Antibody side chains against an intein N-terminal splicing region

Our target is the intein N-terminal splicing region from Cytophagales: MIRYIFSALLLLLASSTYAQNIQELEKRNGFKDIELGSMADSVKGSKVKKEFKEKDLYPAKLYTVEHPDYEKIGEVRVKEIELKSYKDLIYEIKVLTDKDPRLMKALESLFGKADYDMKNQLYFWKSDRIILKFKATGKNFLELEYSSPVVRNMMKDDKEQKVDDIANDL

We start from this antibody Fv, with VH and VL each numbered sequentially: VH: QVQLVQSGAEVKKPGASVKVSCKASGYSFLNHFMHWVRQAPGQGLEWMGRIIVLNGHTKYAPRLQDRVTMTRDTSTSTVYMELSSLRSEDTAVYYCARERGDTLDYWGQGTTVTVSS VL: DVVMTQSPLSLPVTLGQPASISCKSSQSLVFSEDGTLLNWFQQRPGQSPRRLIYWASKRASGVPDRFSGSGSGTDFTLKISRVEAEDVGVYYCMQSIQAPWTFGQGTRLEIK

Backbone model:
């Protein structure tokens, strides 16, 4: 009886350990104090760069961010930060950095081992609330991309109202 | 199925506050904004404000901005509307309504608030 | 604020006859080439409002074919092709282009 109880507990702890690594990503919910789902124009140093349609369908805004608090990740220089918003909600944070192999090590220490997408040659961590992608870009740079499935689903759901109404009317 | 279930009727004296709840079910609570609309007896509809459920950000009608507070509890899928410094003209039915694509597609059953001396 | 003006405010109609309700806004409700942010709601006696039409002309799910919305810019019309007993109630237009969102005064539809 006790042996089976301990075995069941160990299985639960193993599952909890994996979910806990994703829990840290969801707890942080973005880059430094820039959080997915928050108001893009409340981010210090943000400025609208342009308005566009995401995938030619969804009205969105692109922001640049410049502020002393975002110039480095430890010793790694940050070259550029861009935000995308829908209905003023941040759904994507892109951070471009100098190439430094310690950045991936730090990410894996926080969030656990990344999955690898062979087709797109990038590493990722994924949950229902946040997706983090990490890849090399150009010769000398690394890119972090935080995205919000929650806000992206809002975009899709807002557009799909027309489709639902057509289907119901047939 | 989408449901918005509101708290029960309230009777208040002038100068008091009232807090009405709206419990959402049947959809992804964080994916939609929530609005509050009221209707005085025999009168039309008045928009009070909205809350972005995802982050708690609010926008209020200017007439009510000093007296209304909207909040949400994501763990219970519930939004709240609190109106302070009540007056007799605040007597109304208060509705929550879900936003989808810049329209209000589902409405709660309404909560009657009566303000009398 | 965007002012929404409905006419008529009272609309007695014979069963089976058409009904038409006008709504005018104090400024354009065109959001983009894709949509105009004008909504119509029905409130039956003792009930919560119910969405009929959104984006000026799109009929909401579960709304009978006899309801239709039309118009653009600032002038909008809700039509009921054949009024039925269950259509008794108050009809409101609403703009959702900017806060505060605002409603027309309502049109009370009654059967003669």
């Amino acid at each position: 009886m006790i042996r089976y109880i301990f075995s069941a507990l160990l299985l639960l702890l193993a599952s909890s350990t994996y979910a806990q690594n994703i829990q840290e990503l969801e707890k942080r919910n973005g880059f430094k104090d820039i959080e997915l789902g928050s108001m893009a124009d409340s981010v210090k140093g943000s400025k609208v760069k342009k308005e566009f349609k995401e995938k030619d369908l969804y009205p969105a805004k692109l922001y640049t961010v410049e502020h002393p608090d975002y110039e480095k990740i430890g010793e790694v220089r940050v070259k550029e930060i861009e935000l995308k918003s829908y209905k003023d909600l941040i759904y994507e944070i892109k951070v471009l950095t100098d190439k430094d192999p310690r950045l991936m090590k730090a990410l894996e220490s926080l969030f656990g081992k990344a999955d690898y997408d062979m087709k797109n040659q990038l590493y990722f961590w994924k949950s229902d609330r946040i997706i983090l992608k990490f890849k090399a870009t150009g010769k000398n740079f690394l890119e972090l991309e935080y995205s919000s499935p929650v806000v992206r689903n809002m975009m899709k759901d807002d557009k799909e109202q027309k489709v639902d109404d057509i289907a119901n009317d047939l | 199925q989408v449901q918005l279930v509101q708290s029960g009727a309230e009777v208040k004296k002038p100068g008091a506050s009232v807090k009405v709840s709206c419990k959402a079910s049947g959809y992804s609570f964080l994916n939609h904004f929530m609005h509050w609309v009221r209707q005085a007896p025999g009168q039309g509809l008045e928009w009070m404000g909205r809350i972005i459920v995802l982050n708690g950000h609010t926008k209020y009608a200017p007439r009510l901005q000093d007296r209304v507070t909207m909040t949400r509890d994501t763990s219970t899928s519930t939004v709240y509307m609190e109106l302070s410094s009540l007056r007799s003209e605040d007597t109304a039915v208060y509705y929550c309504a879900r936003e989808r694509g810049d329209t209000l597609d589902y409405w709660g059953q309404g909560t009657t608030v009566t303000v009398s001396s | 604020d965007v002012v929404m003006t409905q006419s008529p405010l009272s609309l007695p109609v014979t069963l089976g006859q058409p009904a038409s309700i006008s709504c005018k806004s104090s400024q354009s409700l065109v959001f983009s080439e894709d949509g105009t942010l004008l909504n119509w709601f029905q409130q039956r006696p003792g009930q919560s409002p119910r969405r009929l039409i959104y984006w000026a002309s799109k009929r909401a799910s579960g709304v009978p074919d006899r309801f239709s919305g039309s118009g653009s810019g600032t002038d909008f019309t809700l039509k009921i092709s054949r009024v039925e007993a269950e259509d008794v109630g108050v009809y409101y237009c609403m703009q959702s282009i900017q806060a505060p969102w605002t409603f027309g005064q309502g049109t009370r539809l009654e059967i003669k």

Every structure and change in binding here comes from a computational model, and none is measured.

1. We begin with glutamine in place of VH Phe33, and scoring places it below the starting design, our first template. The phenylalanine, in CDR-H1, rests against target Lys87, Leu89 and Met154, a patch that probably suits a ring better than a polar amide. The variant cannot be placed reliably, so its contacts are unknown.

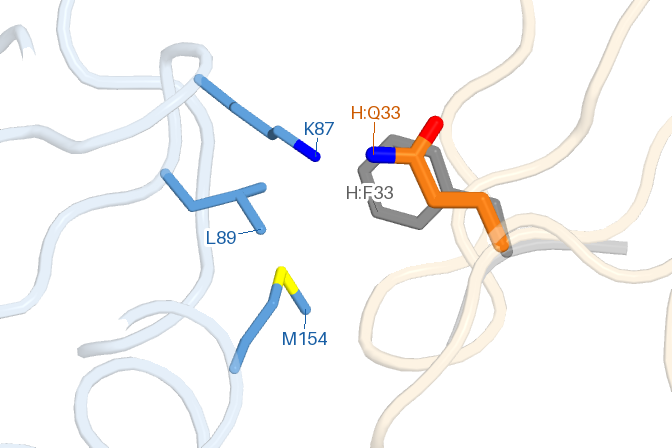
Glutamine (orange) replaces VH Phe33 (gray), beside target Lys87, Leu89 and Met154 (blue). Throughout, dashed lines are the polar contacts of just the one model drawn; only those that persist from model to model count as bonds in the text.

2. With isoleucine in place of VH Leu54, the modelled antibody should bind far less tightly than the template. This CDR-H2 leucine fits against target Gly37 and Val150, whereas the variant yields no trustworthy complex. Both side chains are hydrophobic, so we suspect shape: isoleucine branches closer to the backbone.

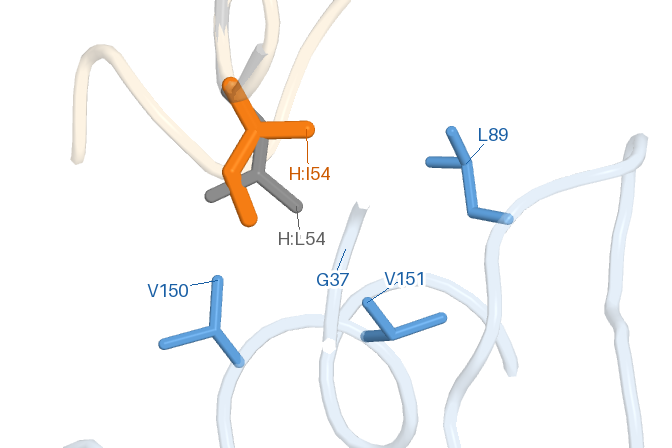
Isoleucine replaces VH Leu54, near target Gly37, Leu89, Val150 and Val151.

3. Asparagine in place of VL Lys58 is predicted to give much stronger binding, and this becomes the template. The CDR-L2 lysine has no lasting contact, while asparagine settles against target Lys162. Removing a positive charge near another positive charge plausibly relieves repulsion.

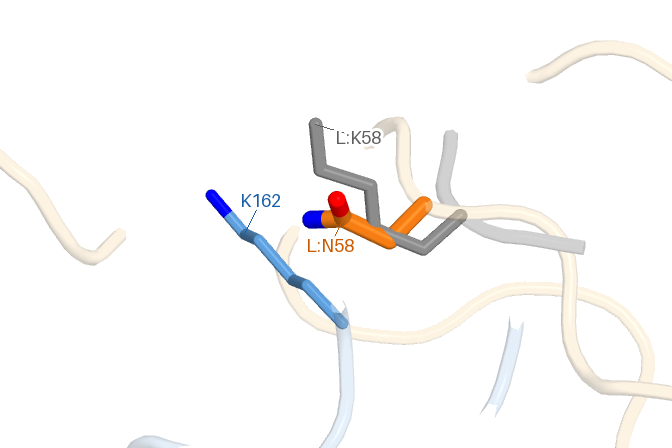
Asparagine replaces VL Lys58, beside target Lys162.

4. As for isoleucine in place of VH Asn31, the modelled antibody ends up binding better, and we carry it forward. In CDR-H1, asparagine only grazes target Val150, Asn153 and Met154; isoleucine presses against Met154 and Asp157 on that helix. The added nonpolar packing seems to outweigh a lost contact between VH Leu54 and target Gly37.

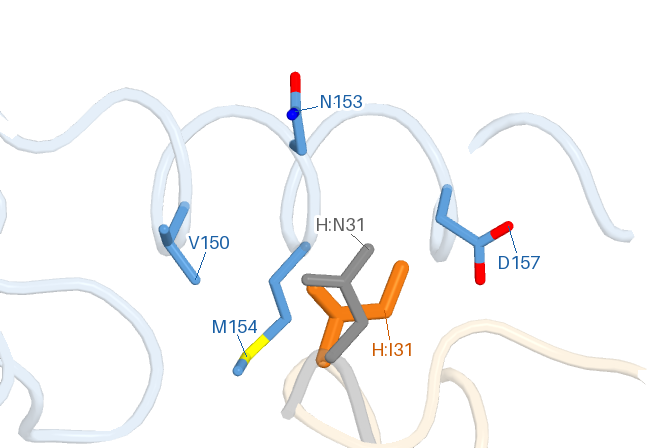
Isoleucine replaces VH Asn31, near target Val150, Asn153, Met154 and Asp157.

5. Scoring of leucine in place of VL Ala99 puts it level with the template, which stays. Neither side chain holds a target contact from this CDR-L3 position. Elsewhere, VH Ile31 reaches target Val150 without evident benefit.

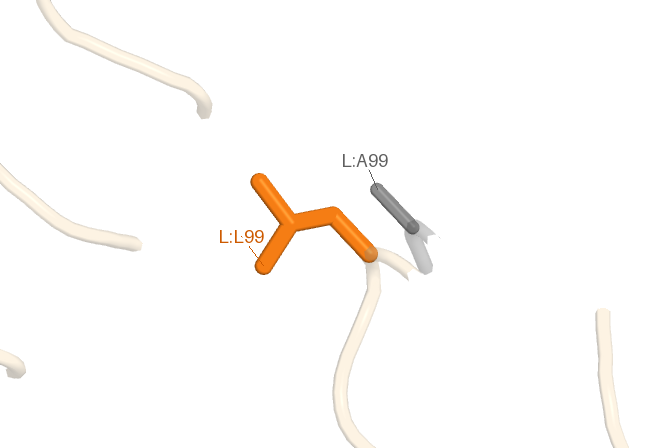
Leucine replaces VL Ala99, with no target residue close enough to show.

6. With phenylalanine in place of VL Arg59, the antibody is expected to bind about as well as the template, so arginine remains. Either residue merely brushes target Asp165 from CDR-L2. VL Asn58 gains a hydrogen bond to target Lys162, and VH Ile31 meets target Val150, apparently to little effect.

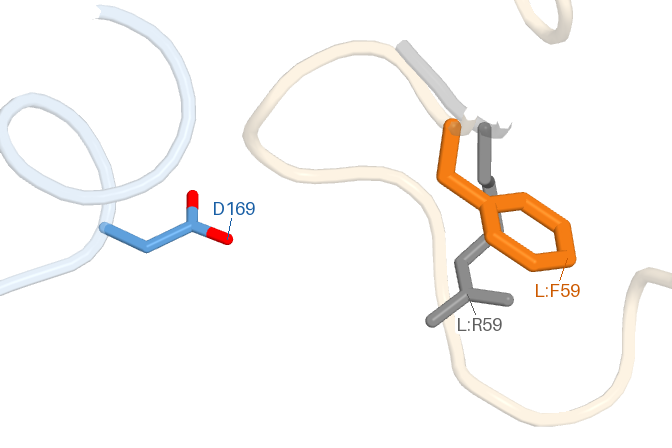
Phenylalanine replaces VL Arg59, near target Asp169.

7. This round puts glycine in place of VH Ile31, asparagine in place of VH His32 and valine in place of VH Leu54, and the variant is expected to show far weaker binding. In the template, Ile31 lies against target Met154 and Asp157, His32 hydrogen-bonds to that aspartate, and Leu54 covers target Val150. Smaller side chains may leave this helix poorly supported, but we have no dependable structure and cannot separate their effects.

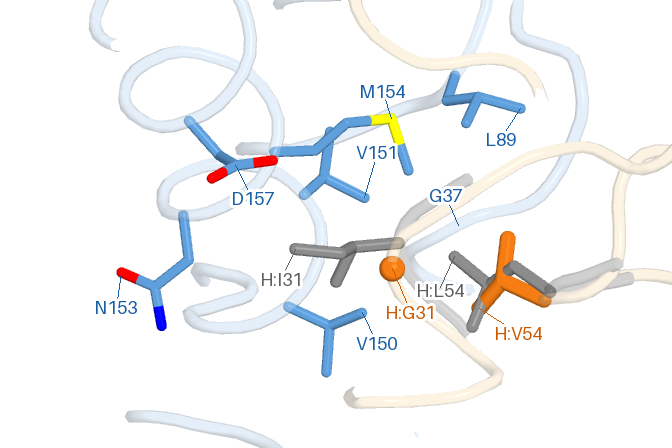
Valine replaces VH Leu54 and glycine replaces VH Ile31, near target Gly37, Val150, Met154 and Asp157.

8. With serine in place of VH Phe33, arginine in place of VH His57 and tyrosine in place of VL Arg59, predicted binding ends up worse. Serine gives up the ring's contacts with target Lys87, Leu89 and Met154. The new CDR-H2 arginine preserves packing against target Met39 and adds a hydrogen bond to target Ser42, while the tyrosine, like its predecessor, skims target Asp165. Given round 1, the missing ring is our likeliest suspect.

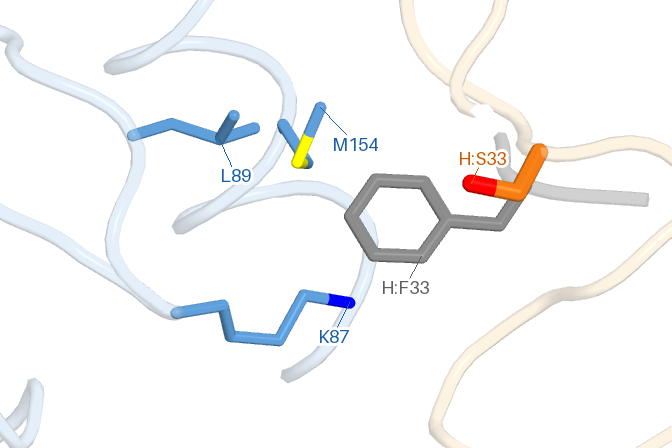
Serine replaces VH Phe33, beside target Lys87, Leu89 and Met154.

9. Scoring places glutamate in place of VL Asp34 level with the template, which we keep. The CDR-L1 aspartate forms a salt bridge with target Lys53; the longer glutamate only brushes target Leu57. VH His32 also loses its hydrogen bond to target Asp157, so neither interaction appears decisive.

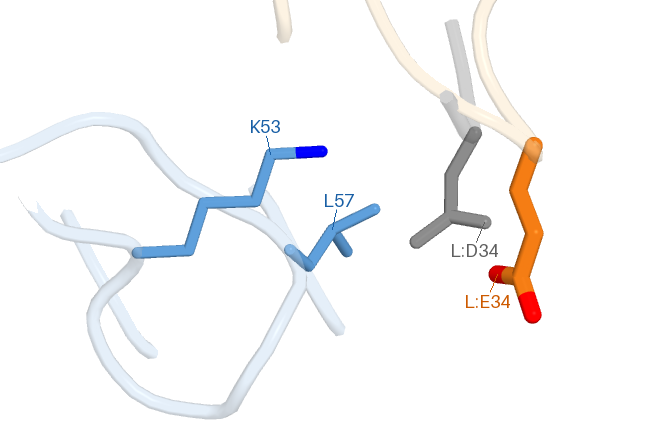
Glutamate replaces VL Asp34, near target Lys53 and Leu57.

10. A variant with tryptophan in place of VH Glu99, tyrosine in place of VH Arg100 and glutamate in place of VL Asp34 is predicted to bind far less tightly. In the template's CDR-H3, Glu99 pairs with target Lys87, while Arg100 forms salt bridges with target Asp157 and Asp164 and lies along Gln161. No reliable complex emerges for the variant. Since the VL replacement alone is neutral, we infer that the aromatic pair costs charge complementarity or crowds the interface.

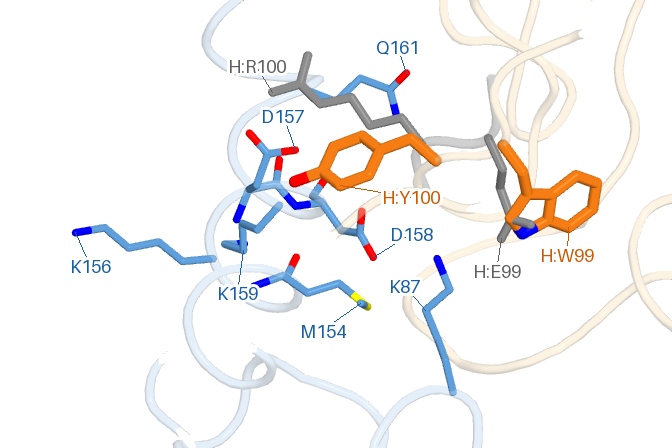
Tryptophan and tyrosine replace VH Glu99 and Arg100, overlaid on the template's pose near target Lys87, Asp157, Asp158 and Gln161.

11. Serine in place of VH Ile31 is expected to weaken binding. Where isoleucine sits against target Met154 and Asp157, serine only grazes target Val150 and Met154. Target Asp157 gains packing from VH Arg100 but loses its hydrogen bond with VH His32. As in round 4, hydrophobic bulk seems useful here.

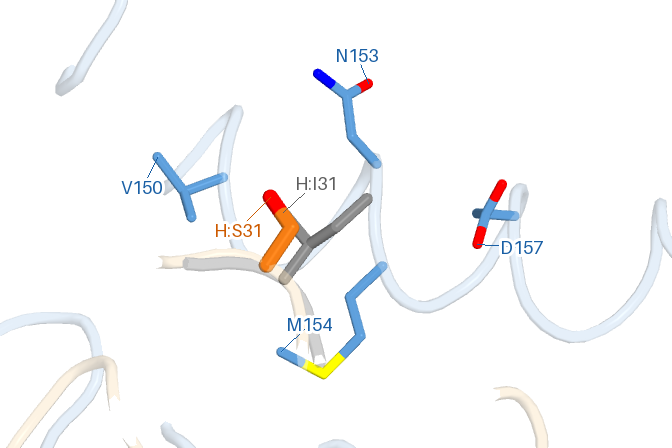
Serine replaces VH Ile31, near target Val150, Asn153, Met154 and Asp157.

12. As for valine in place of VH Thr103, leucine in place of VL Asp34 and aspartate in place of VL Asn58, computed binding ends up about the same, and the template stands. Valine sits more snugly against target Gln161. Leucine trades the salt bridge with target Lys53 for glancing contacts with target Leu57, Pro59 and Lys159. Aspartate forms a salt bridge with target Lys162, which the template's asparagine now only brushes, and VL Arg51 pairs with target Asp165. Gains and losses may cancel.

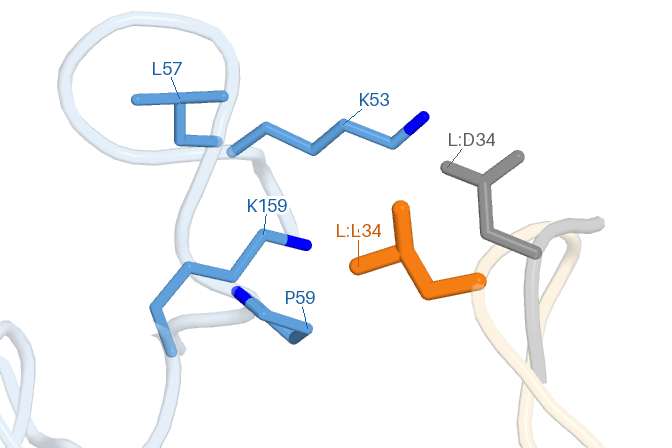
Leucine replaces VL Asp34, near target Lys53, Leu57, Pro59 and Lys159.

13. Scoring of histidine in place of VH Asp102, with aspartate in place of both VL Ser57 and VL Ala60, puts the variant above the template, and we keep all three. Histidine nestles against target Lys87, which Asp102 hardly reaches. VL position 57 still lacks a stable contact, and VL Asp60 brings its charge near the likewise negative target Asp165, which alanine only skims. The new CDR-H3 packing may help, but no variant isolates it.

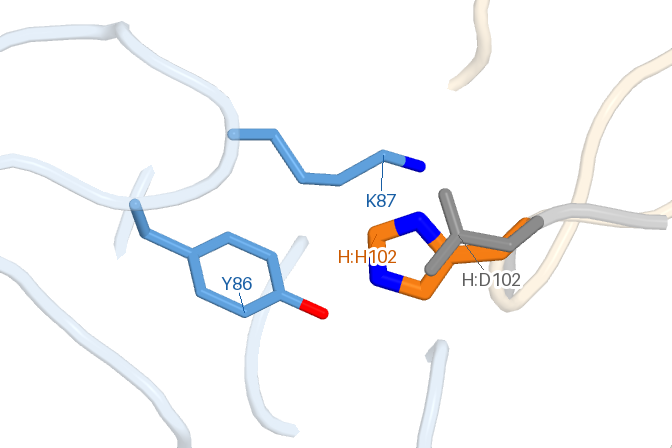
Histidine replaces VH Asp102, beside target Tyr86 and Lys87.

14. With leucine in place of VL Phe31, threonine in place of VL Asp60 and arginine in place of VL Ser61, the modelled antibody should bind less tightly. Leucine loses the ring's contact with target Pro59. Arginine still leans on target Asn168 but lacks serine's hydrogen bond to it. Together these losses may outweigh threonine's removal of the like charge near target Asp165.

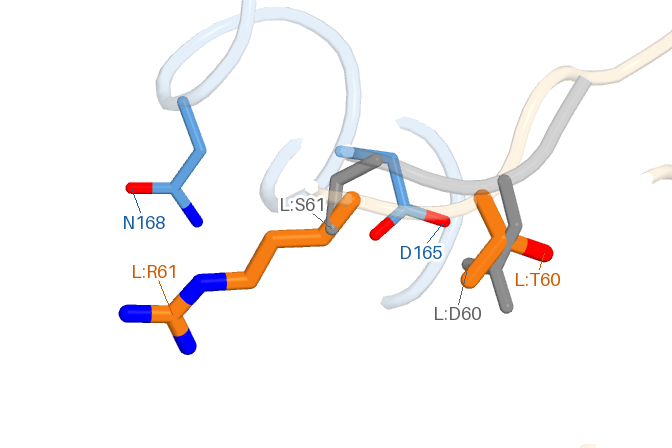
Arginine replaces VL Ser61 and threonine replaces VL Asp60, near target Asp165 and Asn168.

Our best design comes from round 13 and is predicted to bind far better than the start. It carries VH Ile31 and His102 with VL Asp57, Asn58 and Asp60: VH: QVQLVQSGAEVKKPGASVKVSCKASGYSFLIHFMHWVRQAPGQGLEWMGRIIVLNGHTKYAPRLQDRVTMTRDTSTSTVYMELSSLRSEDTAVYYCARERGHTLDYWGQGTTVTVSS VL: DVVMTQSPLSLPVTLGQPASISCKSSQSLVFSEDGTLLNWFQQRPGQSPRRLIYWADNRDSGVPDRFSGSGSGTDFTLKISRVEAEDVGVYYCMQSIQAPWTFGQGTRLEIK

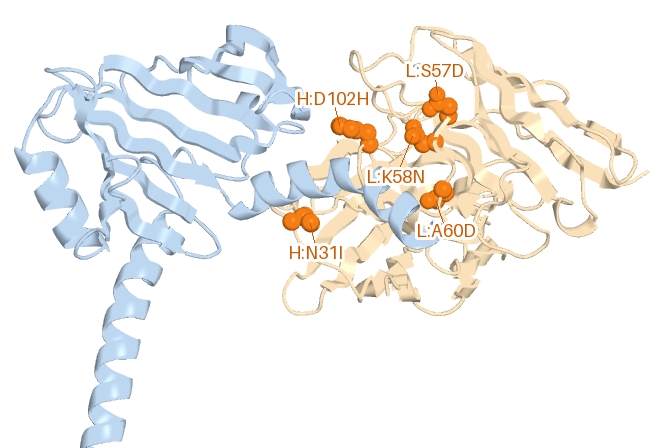
The final complex shows the target in pale blue, the antibody in pale orange and the changed side chains as orange spheres.

So what does this target want? The predictions favor hydrophobic side chains around target Leu89, Val150 and Met154: isoleucine at VH 31, an aromatic ring at VH 33 and leucine at VH 54. They favor keeping VH Glu99 and Arg100 opposite target Lys87, Asp157 and Asp164, and a neutral or perhaps acidic residue at VL 58, facing target Lys162. VH His102 with VL Asp57 and Asp60 is supported only as a set, as is retaining VL Phe31 and Ser61. The predictions argue against small polar residues at VH 31 or 33, branching near the backbone at VH 54, aromatics in place of the charged CDR-H3 pair, and lysine at VL 58.